# Nanobody recognition of a charged helical face on arsenate reductase

The target site on this Pseudomonadota arsenate reductase mixes acidic and basic side chains with a few nonpolar ones. A binder must cover the hydrocarbon while providing partners for the polar groups it withdraws from water. All structures and binding effects described here are computed, and none has been tested experimentally.

Target sequence: MSQKVRVYHNPGCSKCRLTMEILDDKGVDTSVIEYLNTPPNHDELNEMLDLLGVEPREIMRKHEAPYRENGLDDPGLSREQLIQAMIEHPILMERPIIINGNKATIGRPPEKVLDIL

Starting nanobody sequence: QVQLQESGGGLVQPGGSLRLSCAASGSTFSDLYMGWYRQDPGKGRELVALISISGNTFYAGSVKGRFTISRDNAKNTVYLEMSSLKPEDTAVYYCNAADSSHGAYDEEFWGQGTQVTVSS

Backbone model:
């Protein structure tokens, strides 16, 4: 099995498109996950958060309606509740997220991906 | 609040060379992801070159092999060395910075631009 760089991707996002251009230019073999259509499961989100070294809210798009509608700014919510909210409302996930083996980054700006290859 | 000041633009003949500079202030320069973009009137900004905080680079295909982006953290400056210039490189060139020190949110900052004109 080749080592593929995983990209959680939204084709409507310019940052995602530029990130893919960078990866292609560097000859990187990628596995593209269209997370709005195929949301990550609980284990995938935990891995993502652990590799990024962040808490769930740091990868959440807080301006999206489900964030307010589900009261996700409540400090009493657990990590698991926030993960579940992202599974149920994948629009909440920040993108692109890039995982290369045991390294991960958020491609904002896209050139951050250069530092995990 | 990052402030960016471009310099080094001008008029040059085809085949010529220019060096653009972009001085940055208002943030820790070593935390800035830097890039150069360019724009013709009436068009969107086109990526030219990017440089990461570790100094890794990416170039648009149209400039690869002719342009070099570099950074000097001691001078808080990013450079674009342009060689083998062509008329299609004529544009306003903008410096761009993204500050990685503010967590998951990226903030982008833009300079005012510097004109590069390649004409016989």
């Amino acid at each position: 099995m080749s080592q593929k760089v995983r990209v959680y991707h939204n084709p409507g996002c310019s940052k995602c498109r530029l990130t893919m251009e960078i990866l292609d230019d560097k000859g990187v073999d990628t596995s593209v996950i269209e997370y709005l259509n195929t949301p990550p499961n609980h284990d995938e989100l935990n891995e993502m958060l652990d590799l990024l070294g962040v808490e769930p809210r740091e990868i959440m798009r807080k301006h999206e309606a489900p964030y307010r509608e589900n009261g996700l700014d409540d400090p009493g919510l657990s990590r698991e509740q926030l993960i579940q909210a992202m599974i149920e409302h994948p629009i909440l996930m920040e993108r692109p997220i890039i995982i290369n083996g045991n390294k991960a980054t958020i491609g904002r700006p896209p050139e951050k991906v250069l530092d995990i290859l | 609040q990052v402030q960016l000041q471009e310099s080094g633009g001008g008029l040059v003949q085809p085949g010529g060379s220019l060096r653009l500079s972009c001085a940055a202030s208002g943030s820790t320069f070593s935390d800035l992801y830097m890039g150069w973009y360019r724009q013709d009137p009436g068009k969107g900004r086109e990526l030219v070159a990017l440089i990461s905080i570790s100094g890794n680079t990416f170039y648009a295909g149209s400039v690869k092999g002719r342009f070099t982006i570099s950074r000097d953290n001691a001078k808080n400056t990013v450079y674009l060395e342009m060689s083998s210039l062509k008329p299609e490189d004529t544009a306003v060139y903008y410096c761009n910075a993204a500050d990685s020190s503010h967590g998951a949110y990226d903030e982008e900052f833009w300079g005012q631009g510097t004109q590069v004109t390649v004409s016989s």

Numbering runs sequentially along each chain rather than following an antibody scheme. Initially, the binder's CDR2 spans target Glu21 to Lys26 and Leu114 to Asp115, CDR1 meets target Pro109 to Lys112, and CDR3 reaches target Lys15, Arg108 and Pro109. Each design alters the current lead, at first the starting nanobody, and is compared with it.

## CDR2 and CDR3 around target Asp115 and Arg108

The combination S52A, G103P and A104V is predicted to weaken binding greatly. Binder Ser52 lies against target Leu114 and hydrogen-bonds to Asp115, whereas alanine lacks the hydroxyl and only grazes Glu111. In CDR3, Pro103 brushes target Glu94 and Arg108, and Val104 reaches target Arg61 and His63. The binder shifts and its Asn56 also loses Asp115, suggesting that the new contacts cannot replace the old anchoring.

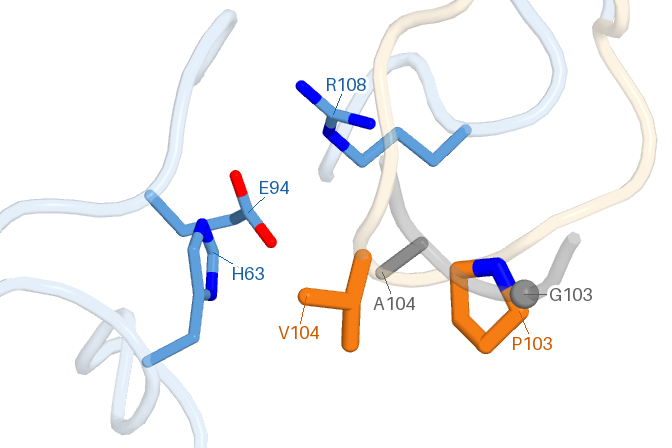
A104V and G103P near target His63, Glu94 and Arg108, with the old binder laid onto the new pose; old side chains are gray, new ones orange and target residues blue. Throughout, dashed lines are the polar contacts of just the one model drawn; some don't hold up in repeat predictions, and the text doesn't count them.

Together, D31N, N56G and D106S are predicted to strengthen binding, and this design becomes the current lead. Binder Ser106 hydrogen-bonds to the backbone of target Arg108, where aspartate only made contact. Gly56 gives up the asparagine's bonds to target Leu114 and Asp115, but binder Tyr33 and Ser54 gain contacts with Asp115, and Phe58 with Leu18. Glycine may let CDR2 settle differently, although no change is isolated. Binder position 31 has no steady contact before or after.

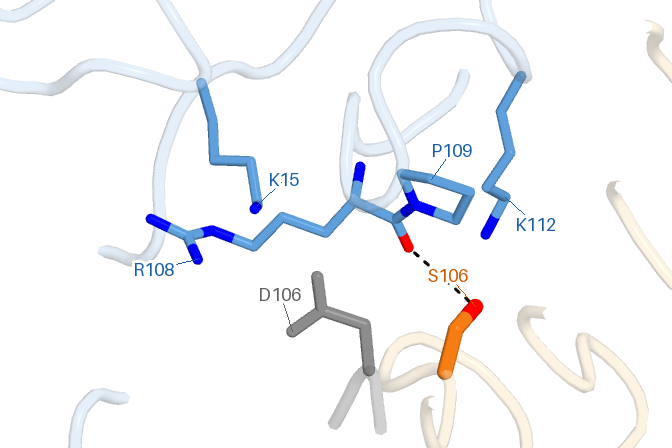
D106S beside target Lys15, Arg108, Pro109 and Lys112.

F58I with Y105A and S106A is predicted to impair binding severely. Binder Phe58 covers target Leu18, Glu21, Ile22 and Asp25; isoleucine keeps only Ile22 of these and meets Lys26 and Leu114. Ala105 trades the tyrosine's contacts with target Glu58, Met60 and Glu94 for Arg108, to which Ala106 bonds through its backbone. Losing either broad aromatic surface could account for the decline.

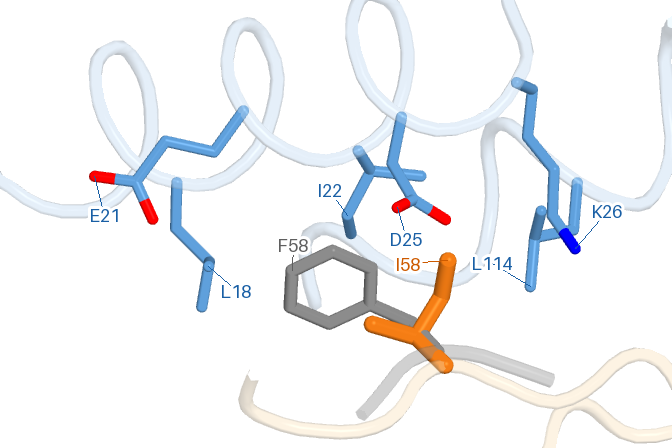
F58I among target Leu18, Glu21, Ile22, Asp25, Lys26 and Leu114.

S52K and I53R are predicted to weaken binding sharply, and no reliable complex emerges. Positive charges might seem suited to nearby target Asp115, but lysine replaces a short hydrogen-bonding serine and may not fit. Binder Ile53, which arginine replaces, only skims Asp115 in the lead.

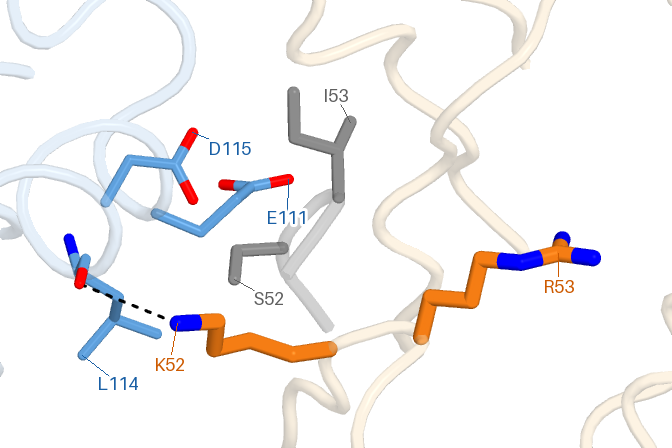
S52K and I53R near target Glu111, Leu114 and Asp115.

Pairing S52H with A98K is also predicted to impair binding greatly, leaving the binder's placement uncertain. Both changes enlarge small contacting residues, Ser52 against target Leu114 and Ala98 against target Pro109, so crowding is plausible.

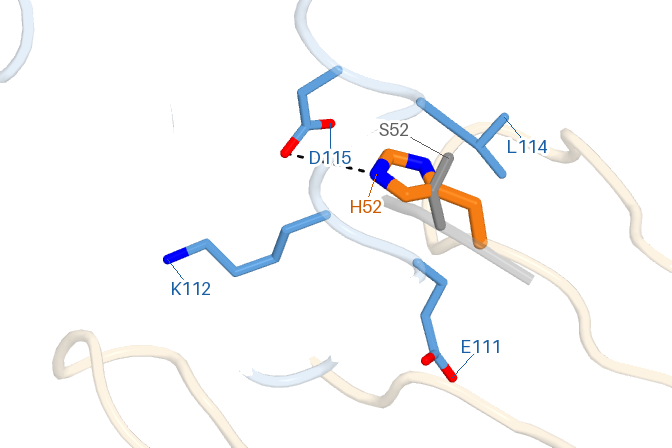
S52H near target Glu111, Lys112, Leu114 and Asp115.

For L50F, F58Y and S106R, the prediction is much weaker binding. Binder Leu50 contacts target Glu111, while phenylalanine also reaches Leu18, Ile22 and Leu114. Tyr58 retains most of the original ring's contacts but loses target Leu18. Arg106 forfeits the backbone bond to target Arg108 and brings like charges together, which may offset the added nonpolar contact.

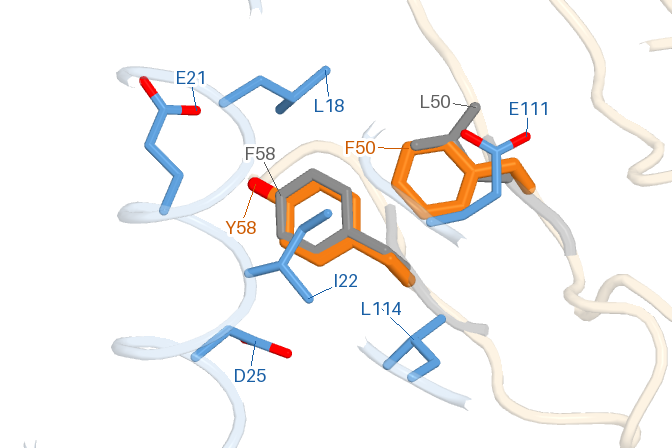
F58Y and L50F with target Leu18, Glu21, Ile22, Asp25, Glu111 and Leu114.

## The CDR3 tip and the CDR2 edge

S100P and G103P are predicted to improve binding, and both are carried forward in the current lead. Binder Gly103 only grazes target Lys112, whereas Pro103 forms a backbone hydrogen bond to it and rests against target Val54. Binder His102 gains target Glu58, although Ser106 loses its bond to Arg108. Position 100 makes no steady contact as either residue. Proline restricts backbone motion, so the pair may hold CDR3 in a useful shape. The earlier loss with G103P probably reflects its different context.

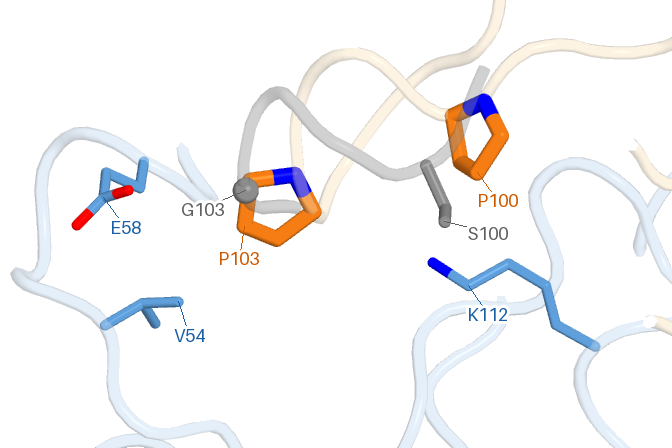
G103P and S100P with target Val54, Glu58 and Lys112.

S54T, T57N and F58Y are predicted to leave binding essentially unchanged, so the lead is retained. Binder Thr54 preserves serine's hydrogen bonds to target Asp115 and adds packing. Asn57 keeps the backbone bond to target Lys26 and adds another. Tyr58 maintains the ring's contacts, touches target Leu18 and bonds to Glu21. These additions bring no net benefit, perhaps because exposed polar groups are already well served by water.

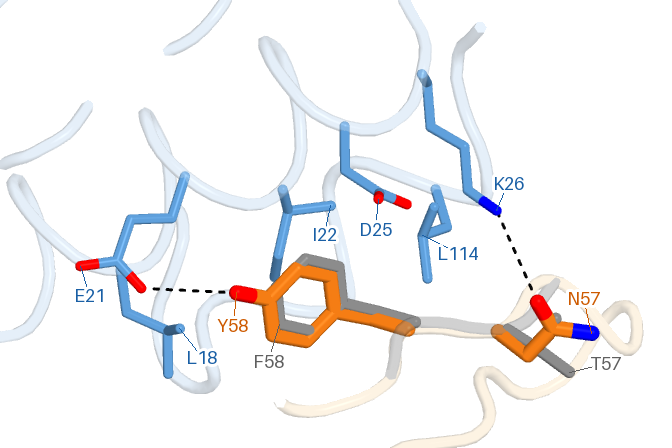
F58Y and T57N with target Leu18, Glu21, Ile22, Asp25, Lys26 and Leu114.

## CDR2 between the target helices

S52H and F58K are predicted to weaken binding drastically, with no dependable binding orientation. Binder Lys58 could in principle pair with target Glu21 or Asp25, but it removes the flat surface covering Ile22. His52 again replaces the small hydroxyl serving target Asp115.

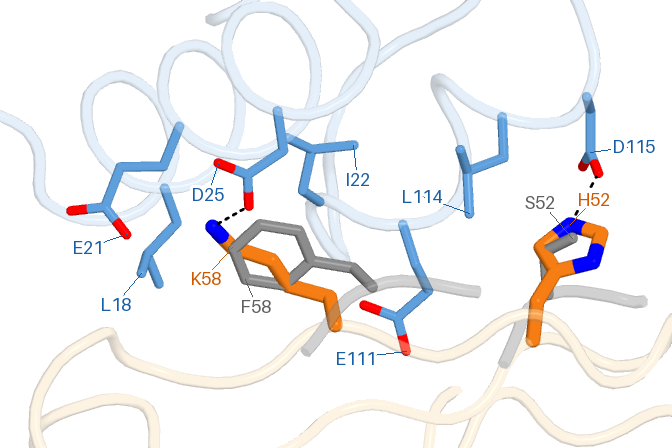
F58K and S52H near target Leu18, Glu21, Ile22, Asp25, Glu111, Leu114 and Asp115.

A large predicted impairment of binding follows L50F and I53G. Binder Phe50 extends beyond target Glu111 to Ile22 and Leu114, Gly53 loses a marginal contact with Asp115, and Ser54 loses its backbone bond to that aspartate. Either the bulky ring or the more flexible backbone may disturb CDR2.

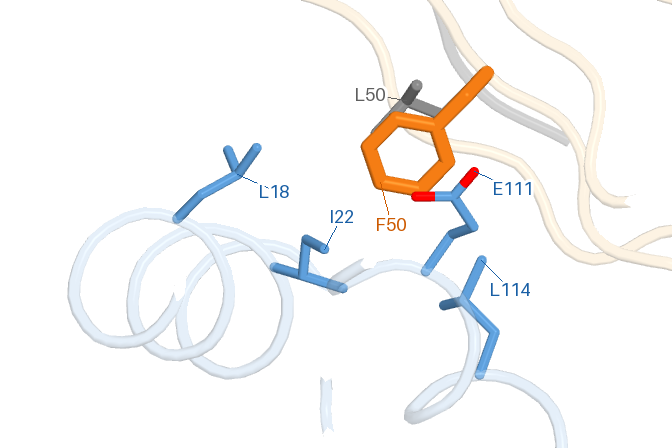
L50F with target Leu18, Ile22, Glu111 and Leu114.

Combining G56M, P103K and A104Y is predicted to weaken binding substantially. Binder Met56 makes fuller contact with target Leu114, and Tyr104 replaces alanine's glancing contacts with packing against target Glu58 and Lys62. However, Lys103 loses target Val54 and Lys112, and binder His102 leaves Glu58. A rearranged CDR3 may cost more than the larger side chains supply.

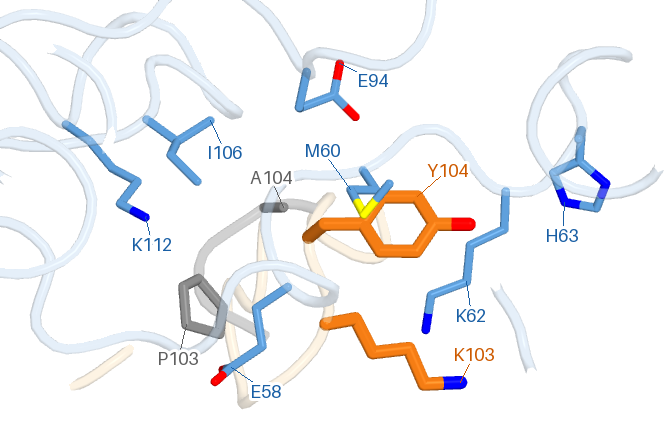
A104Y and P103K near target Glu58, Met60, Lys62, His63, Glu94, Ile106 and Lys112.

L50V, S54P and H102L are predicted to impair binding heavily. Binder Val50 still contacts target Glu111, but Pro54, with neither hydroxyl nor backbone NH, touches Asp115 without hydrogen bonding. Leu102 loses target Glu58, and neighboring Pro103 loses Val54 and Lys112. The damage thus appears to involve both loops.

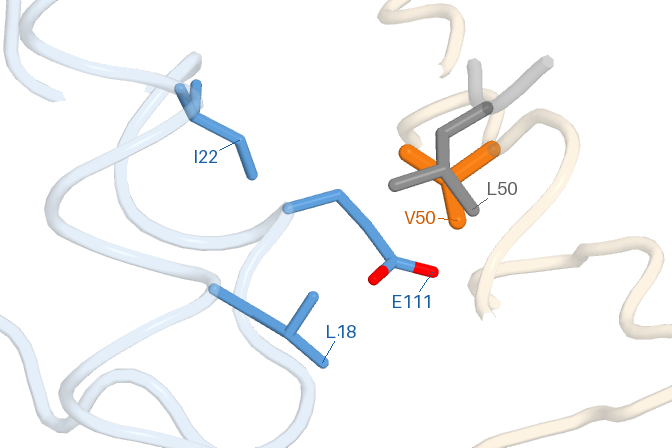
L50V with target Leu18, Ile22 and Glu111.

With L50N and S106D, binding is predicted to weaken markedly. Binder Asn50 adds a hydrogen bond to target Glu111, and Asp106 contacts target Arg108 and Pro109 more fully than serine. The contacts do not explain the loss, though removing water from these polar groups may be costly.

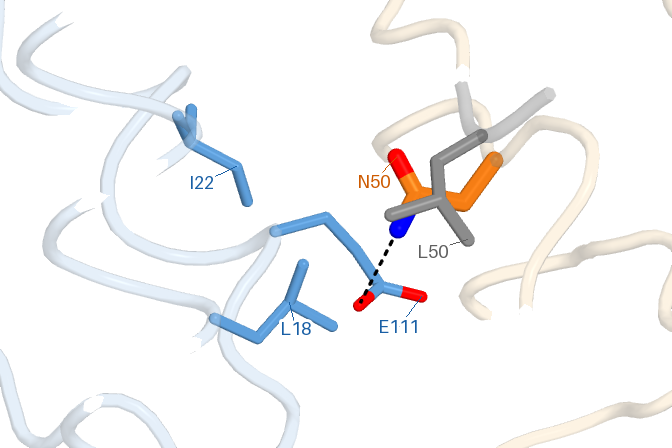
L50N with target Leu18, Ile22 and Glu111.

## CDR1 and the aromatic contacts

Y33L, S52N and F58I are predicted to impair binding profoundly, and the binder cannot be placed reliably. In the lead, binder Tyr33 lies across target Pro109, Glu111 and Lys112 and hydrogen-bonds to Asp115. Leucine cannot form that bond, while the other changes lengthen Ser52 and remove the ring over target Ile22, so the cause is ambiguous.

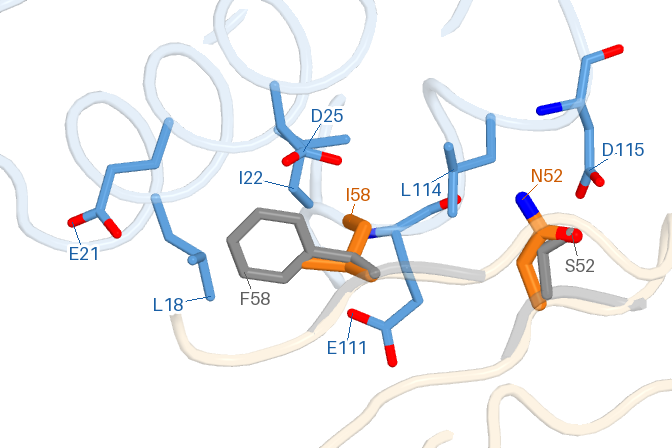
F58I and S52N, laid onto the lead's pose, with target Leu18, Glu21, Ile22, Asp25, Glu111, Leu114 and Asp115.

Y33K, I51Y and F58Y are predicted to weaken binding severely, again without a well-defined complex. Binder Tyr58 was tolerated in one earlier design, which points toward the other changes: Lys33 removes the ring against target Pro109, and Tyr51 enlarges a residue that scarcely reaches target Glu111.

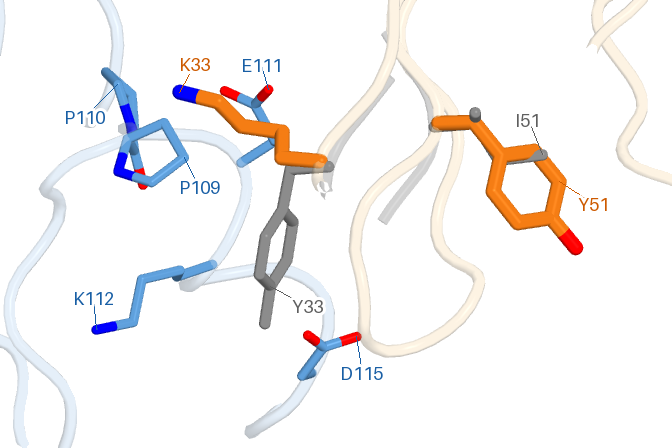
Y33K and I51Y, laid onto the lead's pose, with target Pro109, Pro110, Glu111, Lys112 and Asp115.

The changes Y33R, F58T and S106M are predicted to impair binding greatly, and the orientation is unresolved. Methionine replaces a binder serine only lightly touching target Arg108 and Pro109. The likelier cost is losing both rings, since arginine and threonine poorly reproduce their shapes.

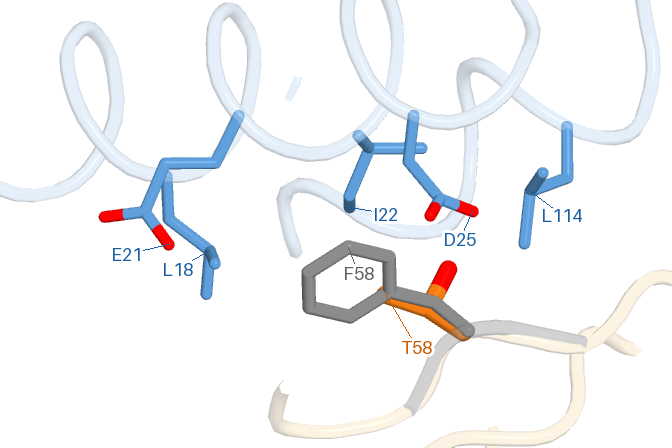
F58T, laid onto the lead's pose, with target Leu18, Glu21, Ile22, Asp25 and Leu114.

F58Q with P103G is predicted to weaken binding considerably. Binder Gln58 keeps target Ile22 and Asp25 but loses Glu21. Gly103 loses target Val54 and the bond to Lys112, and binder His102 loses Glu58. Binder Ser106 regains its bond to target Arg108, apparently too little compensation.

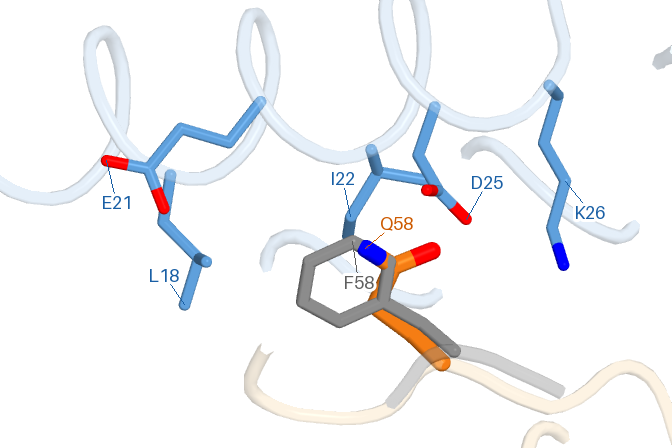
F58Q with target Leu18, Glu21, Ile22, Asp25 and Lys26.

Y33K and S106P are predicted to impair binding sharply, yielding no trustworthy arrangement. Binder Lys33 again sacrifices the ring and hydroxyl and may repel target Lys112. Pro106 could also distort CDR3 near target Arg108.

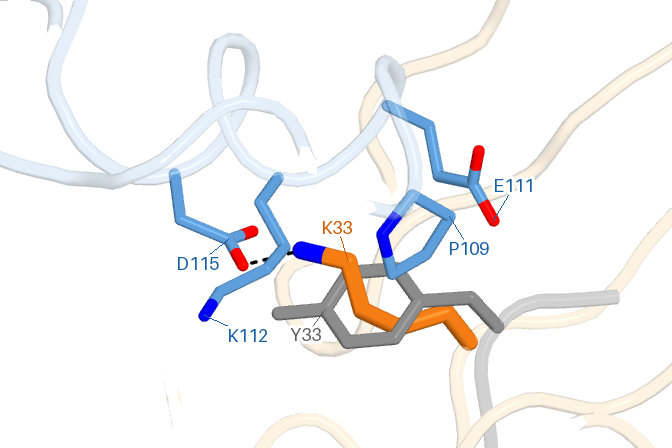
Y33K near target Pro109, Glu111, Lys112 and Asp115.

## The interface as a whole

The best design carries D31N, N56G, S100P, G103P and D106S. It is predicted to bind more strongly than the starting nanobody, through a confidently modeled interface.

Final nanobody sequence: QVQLQESGGGLVQPGGSLRLSCAASGSTFSNLYMGWYRQDPGKGRELVALISISGGTFYAGSVKGRFTISRDNAKNTVYLEMSSLKPEDTAVYYCNAADPSHPAYSEEFWGQGTQVTVSS

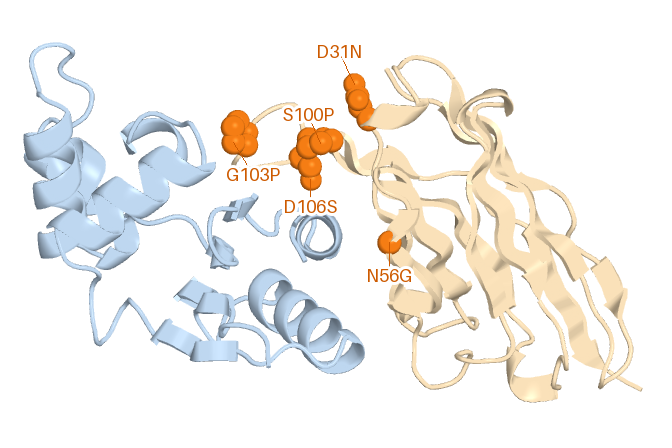
The final complex, with the target pale blue, the binder pale orange and side chains that differ from the start as orange spheres.

Because changes always came in groups, the preferences at individual positions are inferences. The predictions favor hydroxyl groups around target Asp115: binder Tyr33, whose ring also covers target Pro109 to Lys112, a compact Ser52, and serine or threonine at 54. Across target Glu21, Ile22 and Asp25, they favor phenylalanine or tyrosine at binder position 58. Binder Leu47, Thr57 and Lys64 support this side through packing with target Leu18, a backbone bond to Lys26 and a salt bridge to Asp25, respectively.

The favored binder also keeps Leu50 against target Glu111, small residues at 56, 98 and 106, and a proline-containing CDR3 that brings its His102 to target Glu58 and Pro103 to target Val54 and Lys112. The predictions argue against replacing either aromatic ring with a nonaromatic side chain, enlarging binder position 52, stripping hydrogen-bond donors from around target Asp115, or adding positive charge merely because acidic residues lie nearby.